# Antibody Fv variants against the Xanthomonas tail terminator

A lone tryptophan was the only aromatic residue at this site on the Xanthomonas tail terminator, a surface of valine-rich strands bordered by acidic loops.

Target sequence: MASPRARLRAAMGECLGRIRRVDGFATDAGQAFTLEPGQVDADESAVLTVLITKQQRATQPALVRTHRLTTAAVVIKVPSPPGAEQSELDDAISDVETAFTGQQSRFPQGIEFPQYVSMEPVPPEPGSGWVGAVVTYQSHIPIQ

Starting Fv: VH: QITLKESGPTLVKPTQTLTLTCTVSGFDLKFYGVHWIRQPPGKALEWLGVILLADLKYYNAAFMSRLTITKDNSKNQVVLTMNNMDPVDTATYYCARSPFGEERLTYWGQGTLVTVSS VL: DIQMTQSPSSLSASVGDRVTITCKASQDINKKLAWYQQKPGKAPKLLIYDASKRFTGVPDRFSGSGYGTDFTFTISSLQPEDIATYFCQQDYRYPYTFGQGTKLEIK

Computed backbone of the complex, before any changes:
């Protein structure tokens, strides 16, 4: 049986995997989605994944004994063609935010639909050939 | 240019706590993982642990009871604290960084030798 | 933990020789294997990552191959500046683990 953390990541991954131009998105970032980023070929210039970065005491008294407030980071790494660096990043960030719109039903019973917290672009490294950002969400998920 | 530099005491007495600082430049520390690795004289490298984005941490189980890694993004510093030092902990200590979204160790500090003796 | 067994532990060769070092993982690590060069008193320097990819600025004479558990590192024509200890390392899963090293000397 998958852990609550794994179920949250998988449900978010189903949303993120929708990011395809043929499905009306601005990018194909969903093609690079993986639950296991450490196993991705380093030659691939694109990565899209979800990491659980923190778990805390639930914010609602009724949930303190049964749930944890869980912070999940969507990590975006996409190729940066010359002259289109900002546009490609802007599109990928917007696609991530759009990927969750209207998708409440994809999340299992007891897992709160992820709520947007923040977006932070990653400053480019000279000559890297990619651009990136981290989009942070929070969800109350069951302990078990 | 990306740099990492370890600093701290070179001599520590048994039972004391070691604190080492890795000072970084050329990148925004909040988005990258910084690892600590040590090398006892004449022996293989040992991975101690890592601190990742949003302070997510992983420690080698062999050291986790006495090891703490923290960071201060505004100071560009990663700090290793290791309690209850013993002469077998004598080693050169390195900090190293992985690329964004990856986990290989591409950039290393020059290392600092820490000797643990009476 | 994934153990990395490196062979040989030391090696003596002449300038111009082809040098081969092997590394075996105790379990499948896909291609998540790196090779480092370390000269006395210096930090390790990354040469090869993902089993076969040369890091930026690494000369063509250095190469790697392998997948799964068996990996090979080759210096096609040994140069005097290649005197060092060479390590393999897996980055498939924490804790990262290193081979014990191969000390390379010139005859």

All structures and outcomes below were predicted by computation, and none was measured in the laboratory. Binder residues are marked HC (heavy chain) or LC (light chain), and unmarked residues belong to the target. Each chain is numbered sequentially.

## Round 1

HC Phe31→Asn, in CDR-H1, ranked worse than the starting design. The phenyl ring had rested against Glu120, Val122, Pro123 and Val134, whereas the variant could not be placed reliably. A small polar amide was probably a poor cover for this largely nonpolar patch.

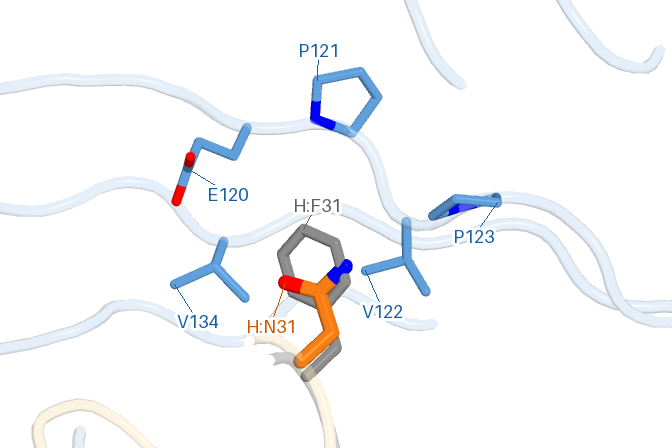
HC Phe31→Asn overlaid on the earlier pose, with the old side chain gray, the new one orange, and target Glu120 to Pro123 and Val134 blue. Only one of the repeated predictions is pictured each time, with dashes for its possible hydrogen bonds; the text follows the consensus of the predictions, so the two can differ.

## Round 2

HC Phe31→Tyr with LC Lys32→Gly, in CDR-L1, weakened predicted binding. The pair added a hydroxyl at the nonpolar patch and removed a side chain that had lain against Gly38. No dependable pose emerged, and either change could have been responsible.

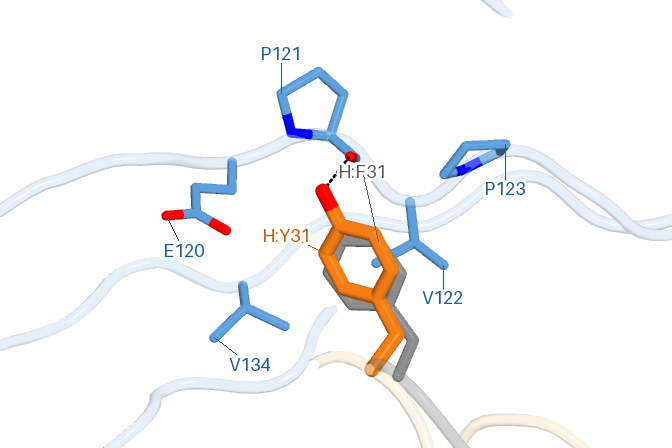
HC Phe31→Tyr beside target Glu120 to Pro123 and Val134.

## Round 3

LC Lys31→His and LC Lys32→Gln together lowered predicted affinity. LC Lys31 had formed a salt bridge with Asp41, while its neighbour met Gly38. The new geometry was uncertain, but losing positive charge beside an acidic loop was a plausible cost.

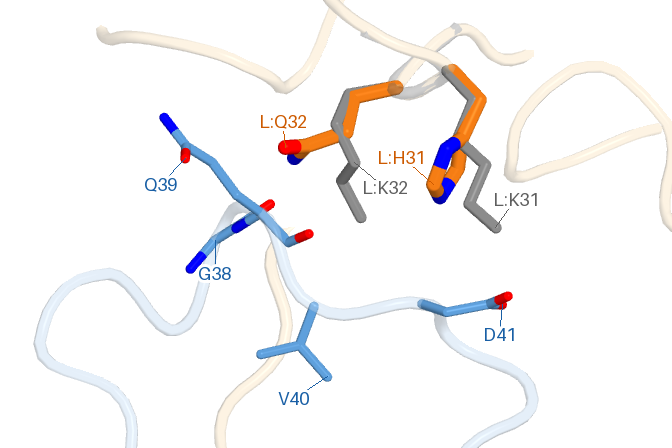
LC Lys31→His and LC Lys32→Gln overlaid on the earlier pose, near target Gly38 to Asp41.

## Round 4

HC Tyr32→Val, in CDR-H1, was expected to hurt binding. The tyrosine had leaned on Glu125 and hydrogen-bonded to it. A valine side chain cannot make that bond, which may explain the result, although the variant's placement was unresolved.

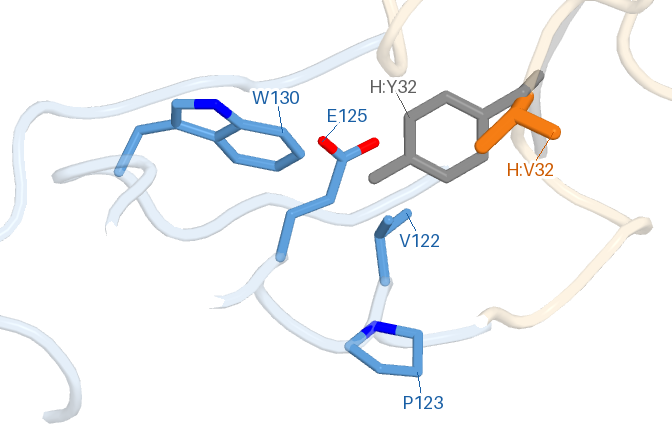
HC Tyr32→Val with target Val122, Pro123, Glu125 and Trp130.

## Round 5

Pairing HC Phe31→Tyr with HC Arg104→Trp, in CDR-H3, ranked worse. The arginine had only grazed Ala42, though its charge may have suited the acidic surroundings. The new contacts could not be assigned, and tyrosine at HC position 31 again lacked a test on its own.

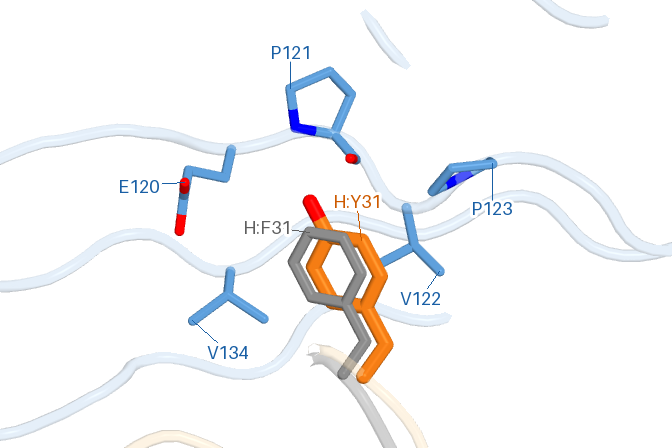
HC Phe31→Tyr overlaid on the earlier pose, against target Glu120 to Pro123 and Val134.

## Round 6

With HC Phe31→His alone, predicted binding was weaker, so the starting design remained the running best. No reliable pose was obtained. Histidine kept a flat ring but was smaller and more polar, suggesting that the patch around Val122 and Val134 needed hydrophobic bulk.

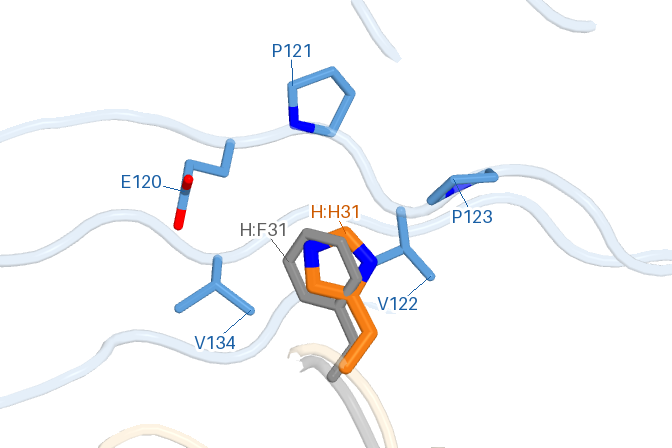
HC Phe31→His overlaid on the earlier pose, against target Glu120 to Pro123 and Val134.

## Round 7

HC Asp28→Val, in CDR-H1, ranked far better and was carried forward. Aspartate had scarcely reached Pro123, whereas valine settled against it. Elsewhere, HC Ile2 gained contact with Glu125, and LC Tyr92 lost its hydrogen bond to Gln39. The substitution probably both supplied a nonpolar partner for the proline and removed a negative charge from an acidic neighbourhood.

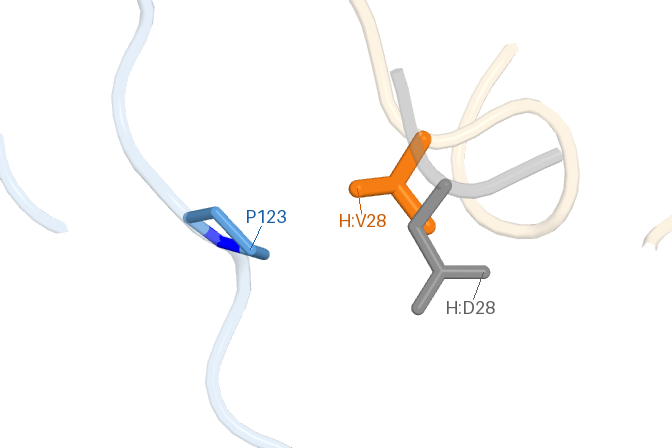
HC Asp28→Val beside target Pro123.

## Round 8

HC Phe31→Pro with LC Tyr92→Trp, in CDR-L3, ranked far worse than the new running best. The tyrosine had by then only brushed Gln39, while the phenylalanine still covered its patch. Losing that ring seemed the likelier cause, but the substitutions were not separated and the pose was uncertain.

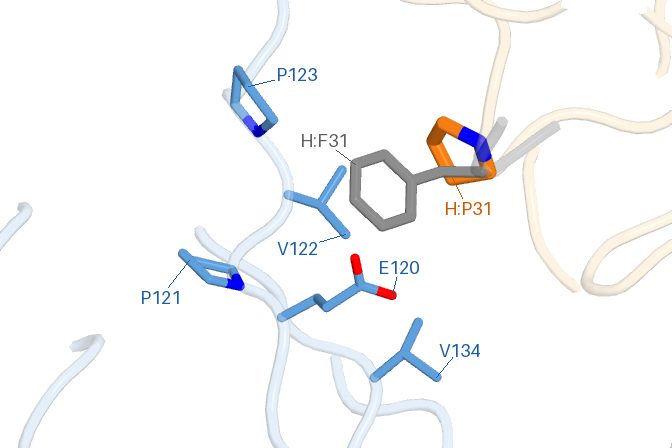
HC Phe31→Pro overlaid on the earlier pose, with target Glu120 to Pro123 and Val134.

## Round 9

HC Tyr32→Ser plus HC Arg104→Lys gave much lower predicted affinity. In the running best, the tyrosine had merely skimmed Val122, Pro123, Glu125 and Trp130, as the arginine had Ala42. These light contacts did not explain so large a drop, and the variant had no trustworthy pose.

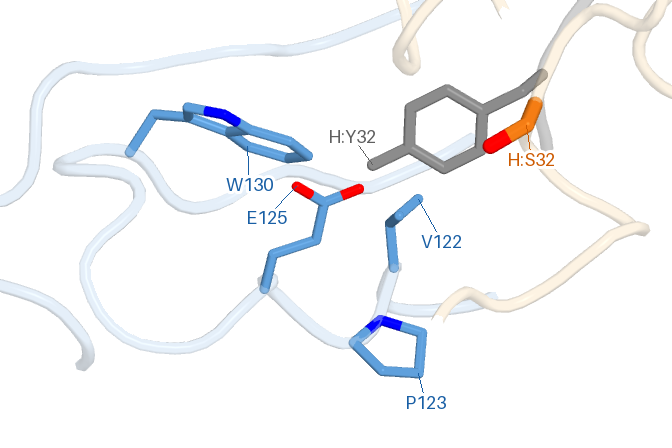
HC Tyr32→Ser with target Val122, Pro123, Glu125 and Trp130.

## Round 10

The CDR-H3 substitutions HC Gly101→Leu and HC Glu102→Gly were expected to hurt binding greatly. HC Gly101 had lightly touched Val47 and Val75, and leucine pressed against Pro37 and Val47. However, the glutamate's salt bridge to Lys77 disappeared, the pose shifted, and HC Phe100 lost its backbone hydrogen bond to the same lysine. New packing, here and elsewhere, apparently could not repay those losses.

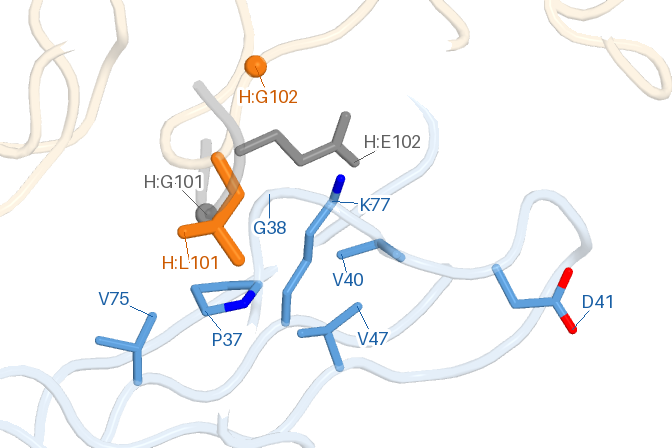
HC Gly101→Leu and HC Glu102→Gly among target residues including Pro37, Val47, Val75 and Lys77.

## Round 11

HC Phe31→Ile with LC Lys53→Gly, in CDR-L2, made predicted binding far weaker. The pair removed both the ring over the nonpolar patch and a salt bridge to Asp41, leaving the binder's position unclear. Branched isoleucine may have fitted poorly despite being hydrophobic, but the lost charge could equally have mattered.

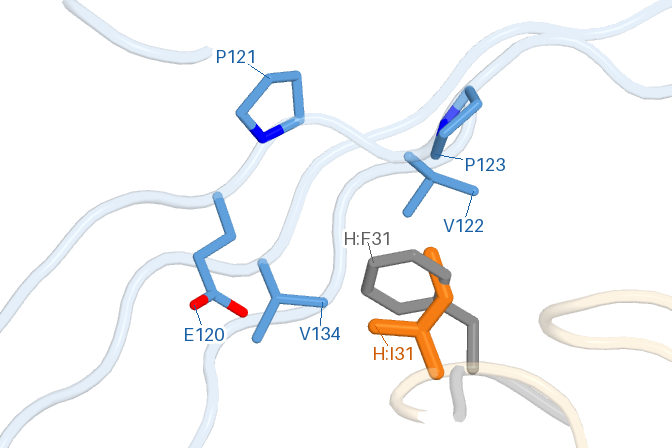
HC Phe31→Ile beside target Glu120 to Pro123 and Val134.

## Round 12

HC Ala54→Gln, in CDR-H2, raised predicted affinity and joined HC Val28 in the running best. Alanine had simply rested on Thr53. Glutamine kept that contact and hydrogen-bonded to Thr53 and Thr136, its longer, amide-tipped side chain apparently suiting their hydroxyls. Nearby, HC Leu53 gained packing against Val134, and HC Leu56 against Thr53.

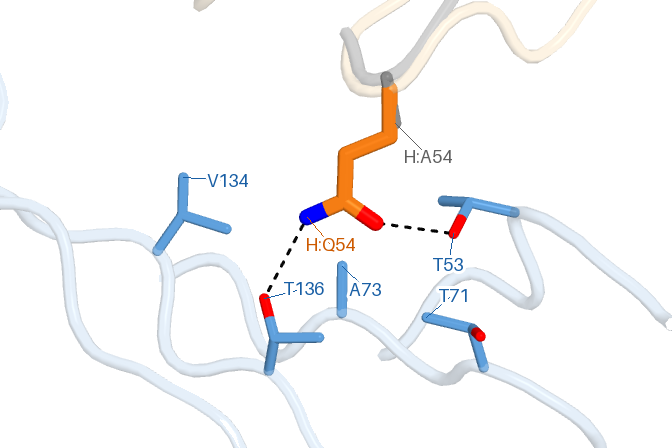
HC Ala54→Gln with target Thr53, Thr71, Ala73, Val134 and Thr136.

## Round 13

HC Leu56→Phe, also in CDR-H2, ranked far worse. Both side chains lay against Thr53, so the local contact offered no explanation. Across the interface, LC Lys32 gained contacts, but hydrogen bonds from LC Tyr49 to Glu44 and from LC Lys53 to the Ala42 backbone were lost, and LC Asp50 approached the like-charged Asp41. The larger ring may have altered how the Fv sat.

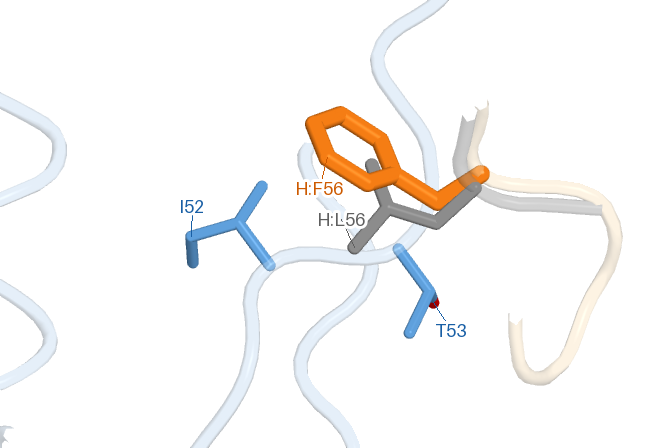
HC Leu56→Phe beside target Ile52 and Thr53.

## Round 14

LC Lys31→Arg with LC Lys32→Leu weakened predicted binding. Arginine retained the charge but not the salt bridge to Asp41. Leucine lay against Gln39, giving up the lysine's contact with Gly38 and hydrogen bond to the Val40 backbone. Glu44 also lost its links to HC Arg104 and LC Tyr49. Although LC Lys53 now paired with Asp41, the polar network along this loop appeared poorer overall.

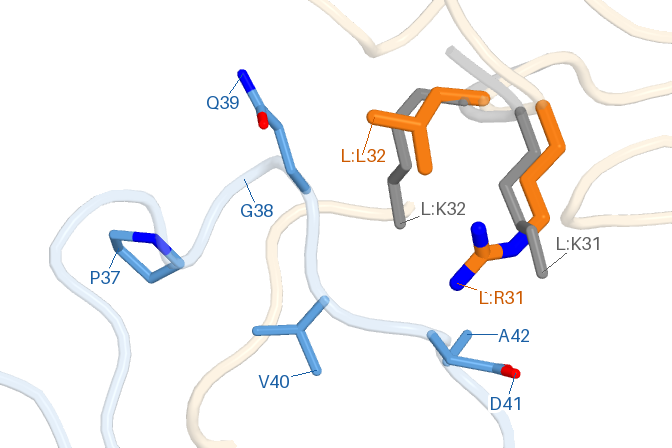
LC Lys31→Arg and LC Lys32→Leu along target Pro37 to Ala42.

## Round 15

HC Lys30→Tyr in CDR-H1 and HC Glu103→Thr in CDR-H3 together ranked better, and both were kept. Tyrosine exchanged the lysine's salt bridge with Glu120 for a hydrogen bond and packing against that residue. Threonine met Pro37, whereas the glutamate had lacked a stable partner. Closer packing at either position may have helped, but neither was tested alone.

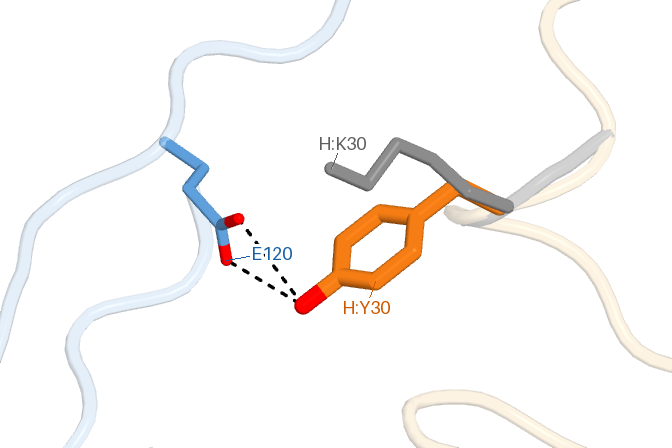
HC Lys30→Tyr beside target Glu120.

## The overall best and the target's preferences

The best design combined HC Asp28→Val, HC Lys30→Tyr, HC Ala54→Gln and HC Glu103→Thr. It ranked far better than the start, and its interface was predicted with confidence.

Final Fv: VH: QITLKESGPTLVKPTQTLTLTCTVSGFVLYFYGVHWIRQPPGKALEWLGVILLQDLKYYNAAFMSRLTITKDNSKNQVVLTMNNMDPVDTATYYCARSPFGETRLTYWGQGTLVTVSS VL: DIQMTQSPSSLSASVGDRVTITCKASQDINKKLAWYQQKPGKAPKLLIYDASKRFTGVPDRFSGSGYGTDFTFTISSLQPEDIATYFCQQDYRYPYTFGQGTKLEIK

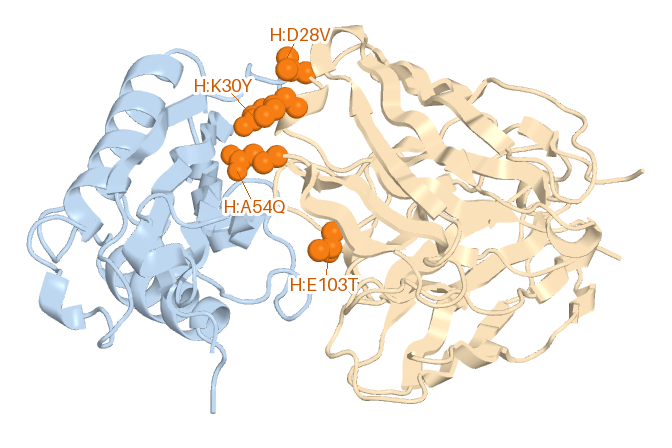
The final complex, with the target pale blue, the binder pale orange, and side chains that differ from the start as orange spheres.

The predictions favored hydrophobic cover for the strands and adjoining loop: HC Val28 on Pro123, HC Phe31 over Val122 and Val134, and HC Phe100, which was never varied, against Val75 and Trp130. Around this core they favored a hydrogen-bonding amide at HC position 54, leucine over phenylalanine at HC position 56, and HC Tyr30 together with HC Thr103.

Charged target residues were met by complementary partners: Lys77 by HC Glu102, Glu125 by HC Tyr32 and HC Arg97, Asp41 by LC Lys31, and Glu44 by HC Arg104. The predictions argued against aspartate at HC position 28, replacing HC Phe31 or shrinking HC Tyr32. On the evidence of paired substitutions only, they also disfavored giving up HC Glu102 or the LC lysines facing the acidic loop.